# Mutating a minibinder against a Dethiosulfovibrionaceae protein

The target is single-strand binding protein/primosomal replication protein n from Dethiosulfovibrionaceae.

Target sequence: MERLVNDIYLSGVLHFVKGDTRGENRLGSYFEFSLKREYRDMDGSDRVDYLRMRAFDPEIIRWLEAQEENTPIWVAGELRSSLGSGRIYVLVKKVQVLNQL

Starting binder: NSKKDKKRLKKLEKKVLKKVRKLVEEAAKEKGISKKMAEKLFKILKKKVKERIAQFEQFHKGKEISDEILKELENDVMFDMGQILDDMVDRLQ

Backbone model:
Amino acid sequence: MERLVNDIYLSGVLHFVKGDTRGENRLGSYFEFSLKREYRDMDGSDRVDYLRMRAFDPEIIRWLEAQEENTPIWVAGELRSSLGSGRIYVLVKKVQVLNQL
Amino acid sequence: NSKKDKKRLKKLEKKVLKKVRKLVEEAAKEKGISKKMAEKLFKILKKKVKERIAQFEQFHKGKEISDEILKELENDVMFDMGQILDDMVDRLQ
């Protein structure tokens, strides 16, 4: 079958979540972090979203671990559902600093 | 298999609650949070852990639960609690 469309593009700031954010499954070793997004909601209130991100590519993981908390970034990836609880995360395929002048 | 799986989930819950308590203690030390407030934060997270595991149990009713699925559940719950804890601590300042 041909690949289903599943392309996600997001920006926000890098948030390192407290605790052990490394893991391993049948796809390999991974690193997890949050994309923290602050915005004004439809009702005028301020909102903070913590979007779950998971990376398997060693070069991406190394790059992420070298960054500082709150670094503005943007991410390309796809939505996935966890085998454990079915919770949604973004499988990170590309990440870079969101520059900036 | 249901009774066996229920016991496996209780064991997982206890493991997770131990780790969450440690996370709360570490955050409290780092951010200067009182023991009273730390216990309040832990009780909030404990309730959420129990809710997540109960939801998982209901979702997998009648299905076989592999060790891989339990490992992923543990990771999912721990990551979720870490995010919630970070948010709660941030709102305390």

All structures and binding effects here are computed, and only experiments could confirm them.

## Design 1: Glu68→Arg/Gly82→Trp

Briefly, what does Glu68→Arg/Gly82→Trp do to binding?

Prediction: It greatly impairs it, and the starting binder remains the running best. No reliable pose emerges. On binder helix 3, Glu68 originally forms a salt bridge with target Arg26, and Gly82 grazes target Val17 and Lys18. Charge repulsion or crowding could be responsible.

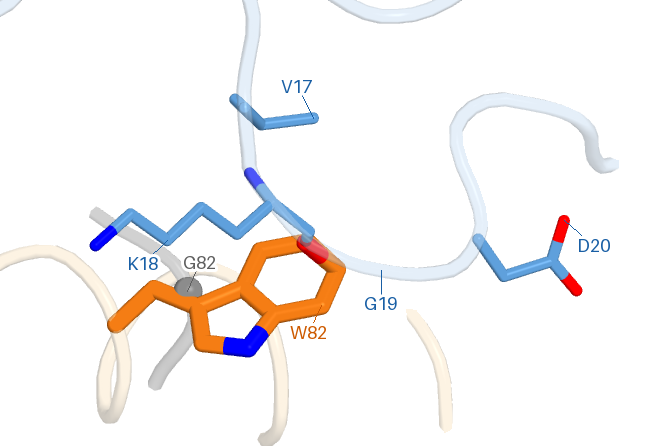
Gly82→Trp near target Val17 and Lys18, with the old residue gray, the new orange and target residues blue. Dashes in these pictures mark polar contacts in a single prediction; the text goes by what most predictions agree on, which may be fewer bonds.

## Design 2: Leu73→Thr/Asp86→Trp

Following Leu73→Thr/Asp86→Trp, how does binding compare with the running best?

Prediction: It is far weaker, with no dependable pose. Before mutation, Leu73 on helix 3 rests against target Gly84, while Asp86, further along, hydrogen-bonds to target His15 and the Lys18 backbone. Tryptophan may disrupt that arrangement, though either mutation could be at fault.

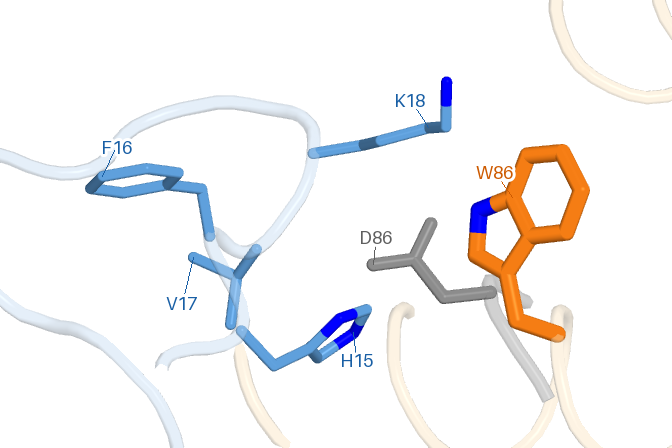
Asp86→Trp beside target His15 and Lys18.

## Design 3: Asp80→Tyr

True or false: relative to the running best, Asp80→Tyr would favor binding.

Prediction: False; it would strongly disfavor binding. Asp80 on helix 3 pairs with target Arg87, and the mutant cannot be placed confidently. A bulky, neutral ring probably suits this positive patch poorly.

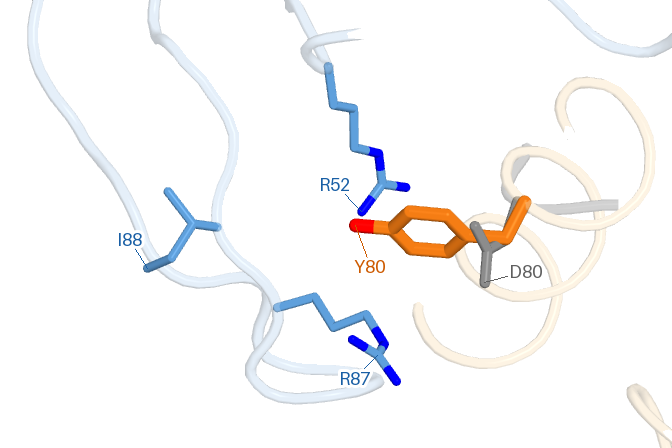
Asp80→Tyr near target Arg52 and Arg87.

## Design 4: Asp87→Ile

How does Asp87→Ile alter recognition of the target?

Prediction: Recognition improves, making this the running best. Both side chains lie against target Tyr50, late in helix 3. Isoleucine is plausibly the better partner for an aromatic ring, since no charge must shed water. The gain comes despite binder Asp90 losing its salt bridge to target Lys36.

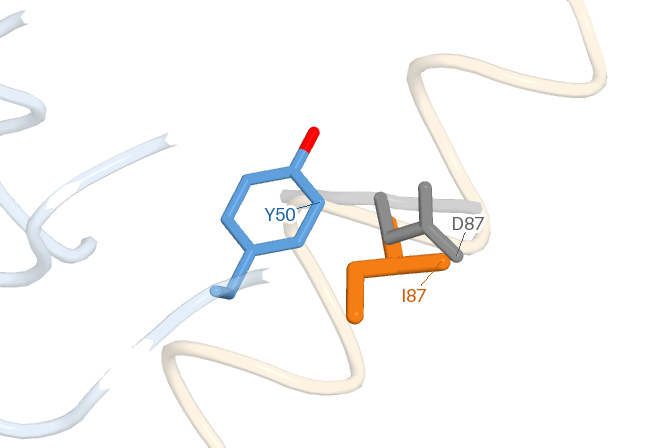
Asp87→Ile beside target Tyr50.

## Design 5: Leu73→Glu/Gln83→Leu

Briefly, what does Leu73→Glu/Gln83→Leu do to binding?

Prediction: It improves it, and both mutations join the running best. Leu73 only skims the target's Gly84–Ser85 loop, whereas glutamate hydrogen-bonds to Ser85. At helix 3 position 83, leucine gives up glutamine's hydrogen bond to target Ser34, keeps contact with Tyr50 and adds Val17. Either change could supply the benefit.

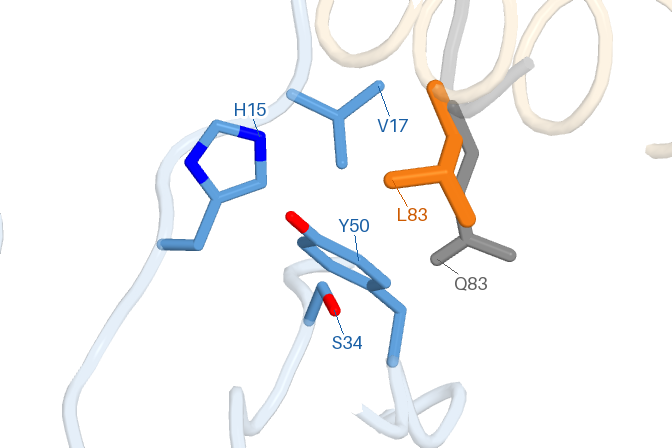
Gln83→Leu among target Val17, Ser34 and Tyr50.

## Design 6: Phe56→Trp/Asp86→Asn

Following Phe56→Trp/Asp86→Asn, how does binding compare with the running best?

Prediction: It is much worse, and the pose is uncertain. Phe56 on helix 2 originally lies against target Gly84, where tryptophan may be too large. Asparagine keeps Asp86's shape but removes its charge beside target His15 and Lys18. The two effects cannot be separated.

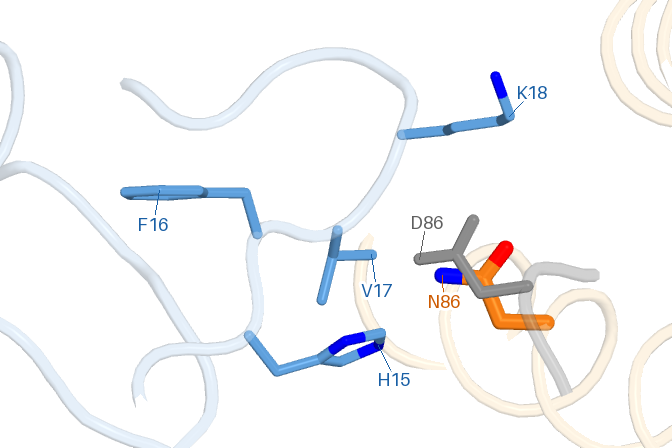
Asp86→Asn beside target His15 and Lys18.

## Design 7: Asp86→Ser

True or false: relative to the running best, Asp86→Ser would favor binding.

Prediction: False; it would sharply disfavor binding. Serine retains the hydrogen bond to the target's Lys18 backbone, but loses the one to His15 and the packing against both residues. This lone mutation suggests that aspartate's reach and charge matter here.

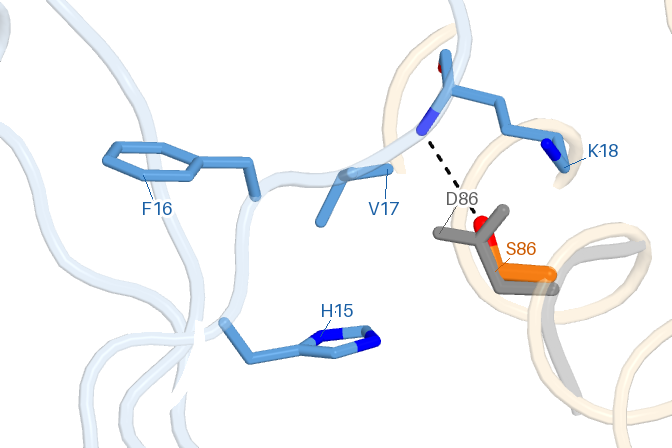
Asp86→Ser beside target His15 and Lys18.

## Design 8: Gln55→Glu/Met78→Arg

How does Gln55→Glu/Met78→Arg alter recognition of the target?

Prediction: Recognition worsens. On helix 2, Glu55 turns a hydrogen bond with target Arg87 into a salt bridge. On helix 3, Arg78 reaches the backbone of target Asp20 and Arg22, where methionine has no lasting contact. These apparent gains do not explain the decline.

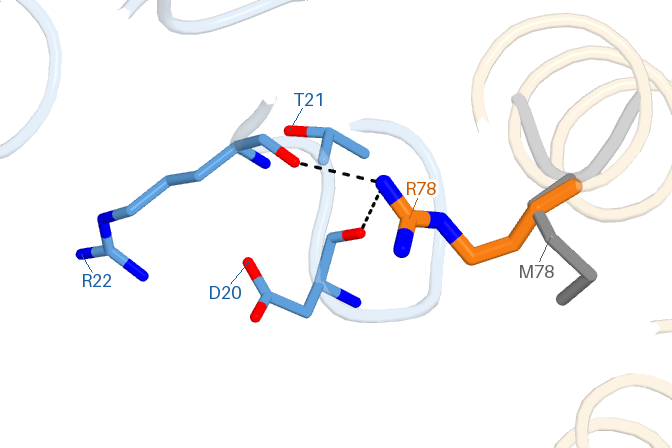
Met78→Arg near target Asp20 and Arg22.

## Design 9: Lys71→Met/Asp86→Ser

Briefly, what does Lys71→Met/Asp86→Ser do to binding?

Prediction: It severely impairs it. Neither lysine nor methionine at helix 3 position 71 steadily touches the target. Ser86 again loses target His15 and, judging from its effect alone, probably accounts for the drop.

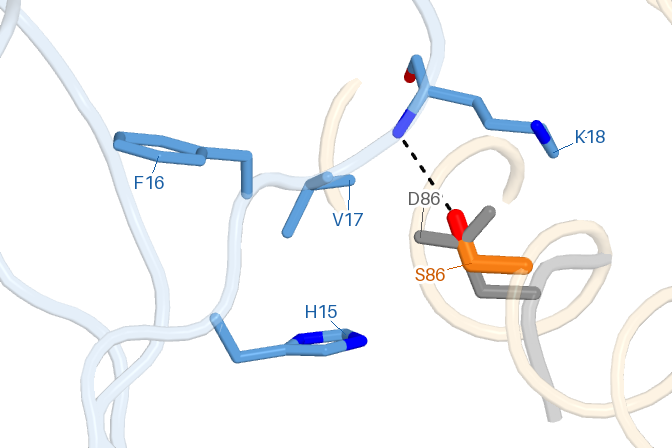
Asp86→Ser with target His15 through Lys18.

## Design 10: Phe79→Leu/Asp86→Lys

Following Phe79→Leu/Asp86→Lys, how does binding compare with the running best?

Prediction: It is far worse. Midway along helix 3, Phe79 nestles among target Val17, Thr21, Glu32, Phe33 and Arg52. Leucine keeps Thr21 and Glu32 and adds Tyr30, but loses the rest. Lys86 pairs with target Glu69 yet forfeits aspartate's hydrogen bonds. Both losses may contribute.

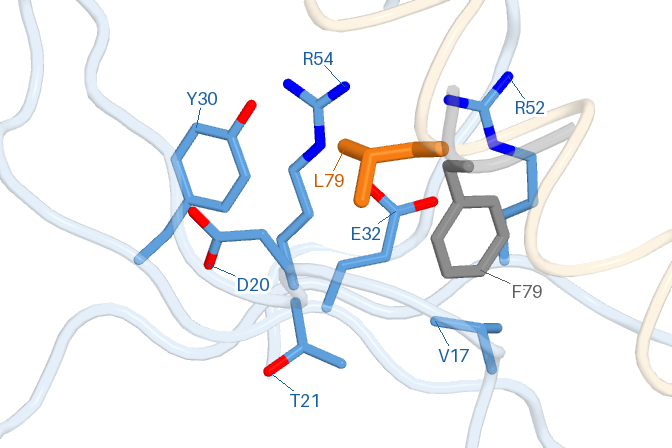
Phe79→Leu among target Val17, Thr21, Tyr30, Glu32 and Arg52.

## Design 11: Glu68→Phe/Phe79→Ile

True or false: relative to the running best, Glu68→Phe/Phe79→Ile would favor binding.

Prediction: False; it would heavily disfavor binding. Phe68 touches target Asn25 and Leu83 but cannot replace glutamate's salt bridge and backbone hydrogen bond to Arg26. Ile79 loses target Thr21 and Phe33, suggesting that a broad ring fills this site better, although neither mutation is isolated.

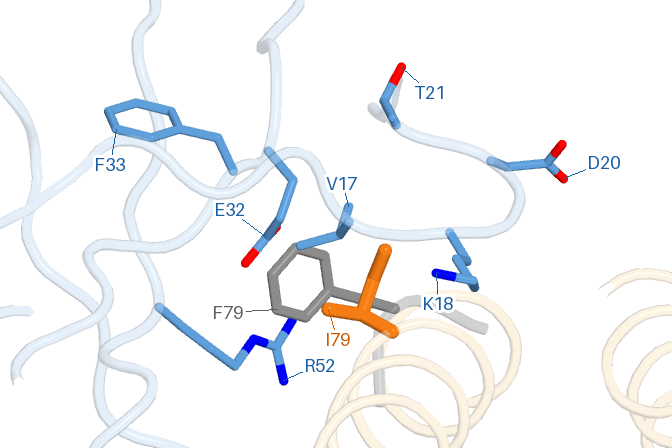
Phe79→Ile among target Val17, Thr21, Glu32, Phe33 and Arg52.

## Design 12: Glu30→Pro/Glu73→Asp

How does Glu30→Pro/Glu73→Asp alter recognition of the target?

Prediction: Recognition worsens. Proline removes Glu30's salt bridge to target Lys18 and may distort helix 1. The shorter Asp73 rests on target Gly84 without glutamate's hydrogen bonds to Ser85. Either could be costly.

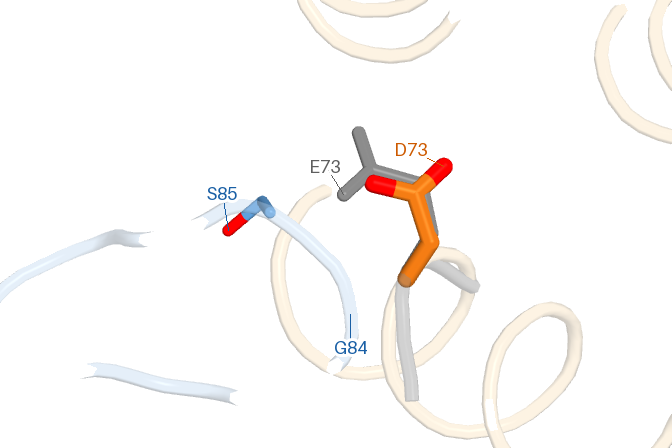
Glu73→Asp beside target Gly84 and Ser85.

## Design 13: Arg52→Met/Leu83→Gln

Briefly, what does Arg52→Met/Leu83→Gln do to binding?

Prediction: It has little effect, and the running best stands. On helix 2, methionine removes a positive charge beside target Arg87 but scarcely makes contact. Gln83 regains the hydrogen bond to target Ser34 while still touching Val17 and Tyr50. The mutations may be neutral or may offset each other.

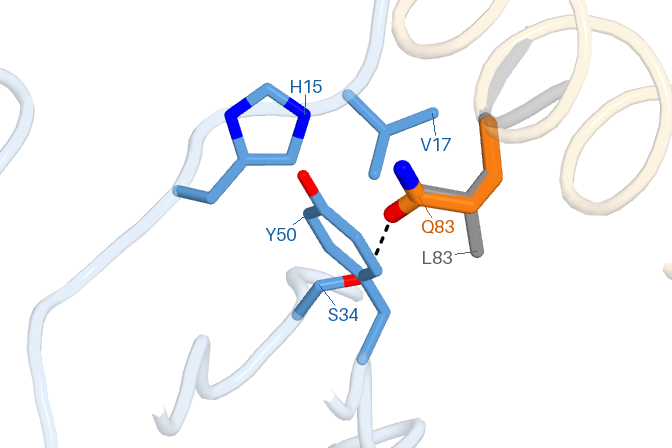
Leu83→Gln among target Val17, Ser34 and Tyr50.

## Design 14: Ala27→Thr

Following Ala27→Thr, how does binding compare with the running best?

Prediction: It is much weaker. Ala27 on helix 1 just brushes target Lys18. Threonine makes fuller contact, but binder Lys31 now sits near that same positive residue. The branched side chain may unsettle the helix or its placement; the contacts offer only a partial explanation.

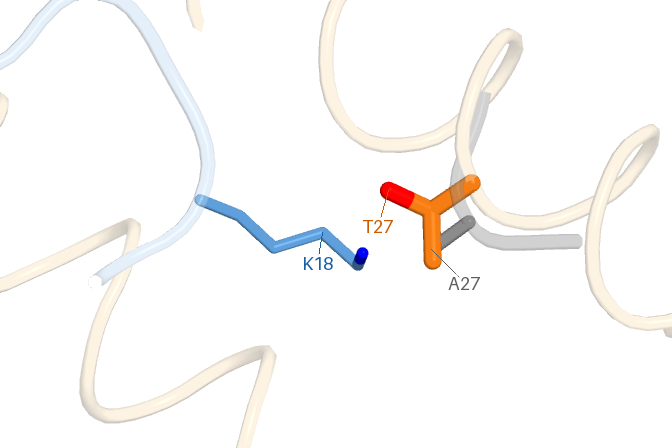
Ala27→Thr beside target Lys18.

## Design 15: Arg52→Glu/Glu73→Phe

True or false: relative to the running best, Arg52→Glu/Glu73→Phe would favor binding.

Prediction: True, and both mutations enter the running best. Glu52 replaces a like-charge encounter with a salt bridge to target Arg87. Phe73 trades hydrogen bonds for packing against target Gly84 and Ser85, whose small size plausibly leaves room for a ring. Binder Glu72 also gains hydrogen bonds to target Asn25, Ser82 and the Leu83 backbone. Credit belongs to the pair.

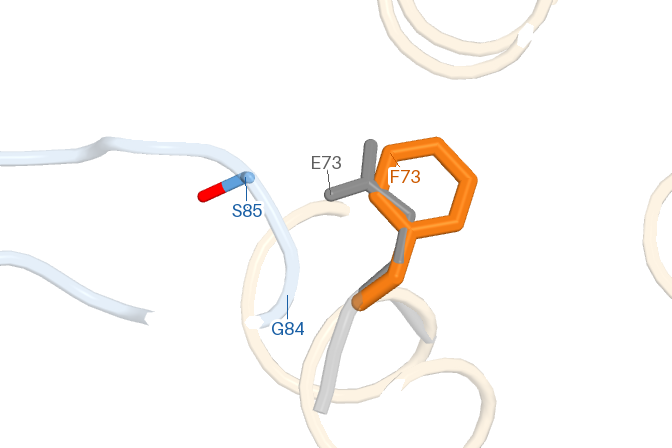
Glu73→Phe beside target Gly84 and Ser85.

## Design 16: Ala27→Thr/Lys71→Met

How does Ala27→Thr/Lys71→Met alter recognition of the target?

Prediction: Recognition worsens. In the running best, Ala27 now sits against target Lys18 and Lys71 pairs with target Glu24. Threonine makes only glancing contact, methionine loses the salt bridge, and binder Lys31 again approaches Lys18. Both mutations may hurt.

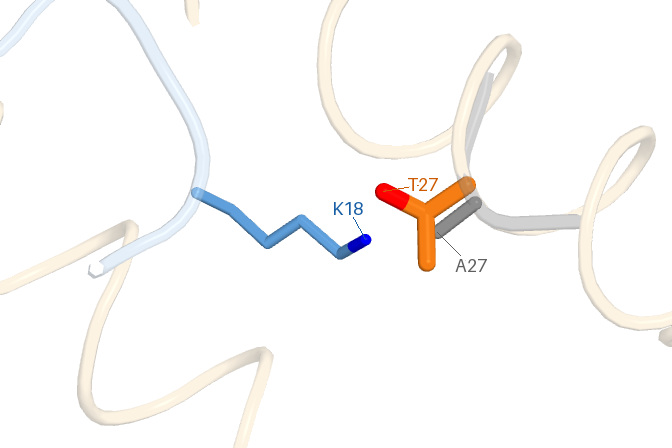
Ala27→Thr near target Lys18.

## Design 17: Lys7→Arg/Ala27→Thr

Briefly, what does Lys7→Arg/Ala27→Thr do to binding?

Prediction: It impairs it. Position 7, early in helix 1, has no persistent target contact with either side chain. Thr27 again loosens alanine's contact with target Lys18 and is the likelier cause, given its effect alone.

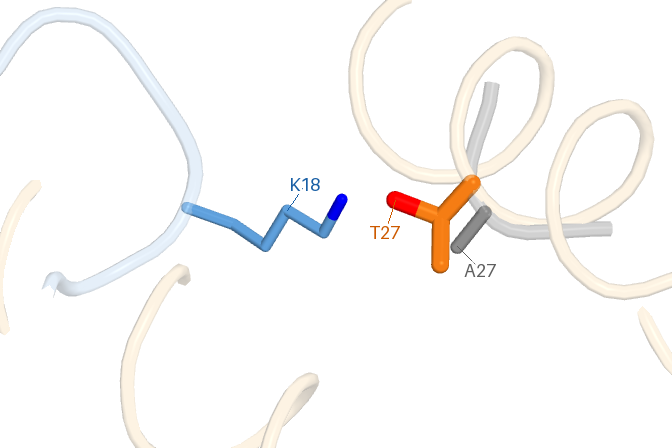
Ala27→Thr next to target Lys18.

## Design 18: Leu83→Asn/Ile87→Asp

Following Leu83→Asn/Ile87→Asp, how does binding compare with the running best?

Prediction: It is far worse. Asn83 hydrogen-bonds to target Ser34 and keeps Tyr50, but loses Val17. Asp87 returns a charge to the Tyr50 contact, undoing an earlier gain. Binder Asp86 also loses its bond to the target's Lys18 backbone. This patch appears to prefer more nonpolar surface.

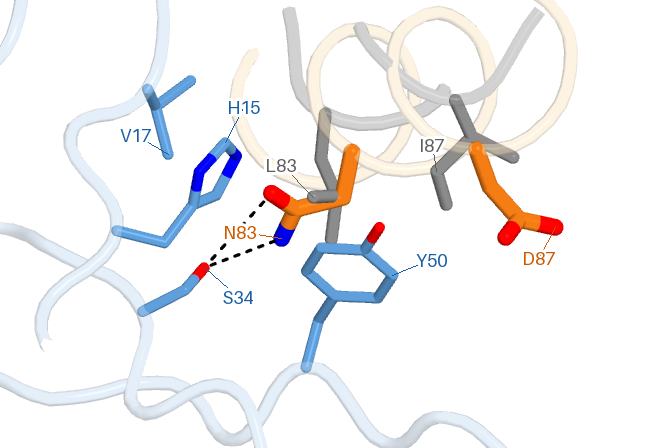
Leu83→Asn/Ile87→Asp among target His15, Val17, Ser34 and Tyr50.

## The final design

Design 15 is the overall best, carrying Arg52→Glu/Glu73→Phe/Gln83→Leu/Asp87→Ile. It has a confidently modelled interface and is predicted to bind far better than the starting binder.

Final binder: NSKKDKKRLKKLEKKVLKKVRKLVEEAAKEKGISKKMAEKLFKILKKKVKEEIAQFEQFHKGKEISDEILKEFENDVMFDMGLILDIMVDRLQ

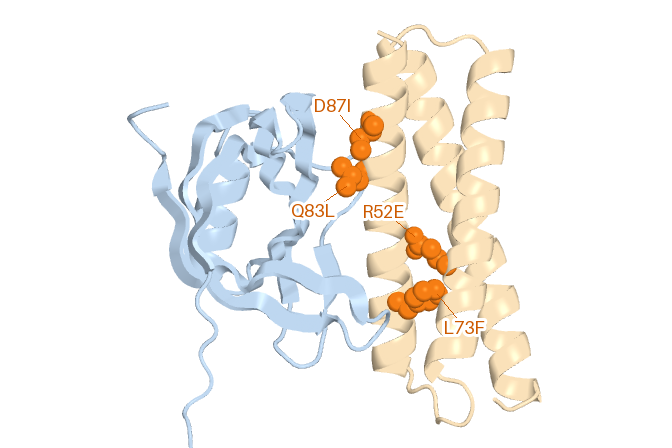
The final complex, with the target pale blue, the binder pale orange and side chains changed from the start as orange spheres.

## What this target wants

The predictions favor an interface carried by binder helix 3. Single mutations give the clearest evidence: aspartate at 86 for target His15 and Lys18, aspartate at 80 for the arginine patch, isoleucine at 87 against Tyr50, and a small alanine at 27 on helix 1.

Paired mutations more tentatively favor Phe79 in its broad site, Phe73 on the target's Gly84–Ser85 loop, and Glu52 opposite target Arg87. Binder position 83 suits leucine, with glutamine apparently tolerated. Binder Glu72 and Asp76, never mutated, supply hydrogen bonds and salt bridges to target Ser82 and Arg54, respectively.

The predictions argue against replacing Asp86, putting tyrosine at 80 or threonine at 27, restoring aspartate at 87, and probably shrinking Phe79. Extra polar contacts alone do not guarantee better predicted binding.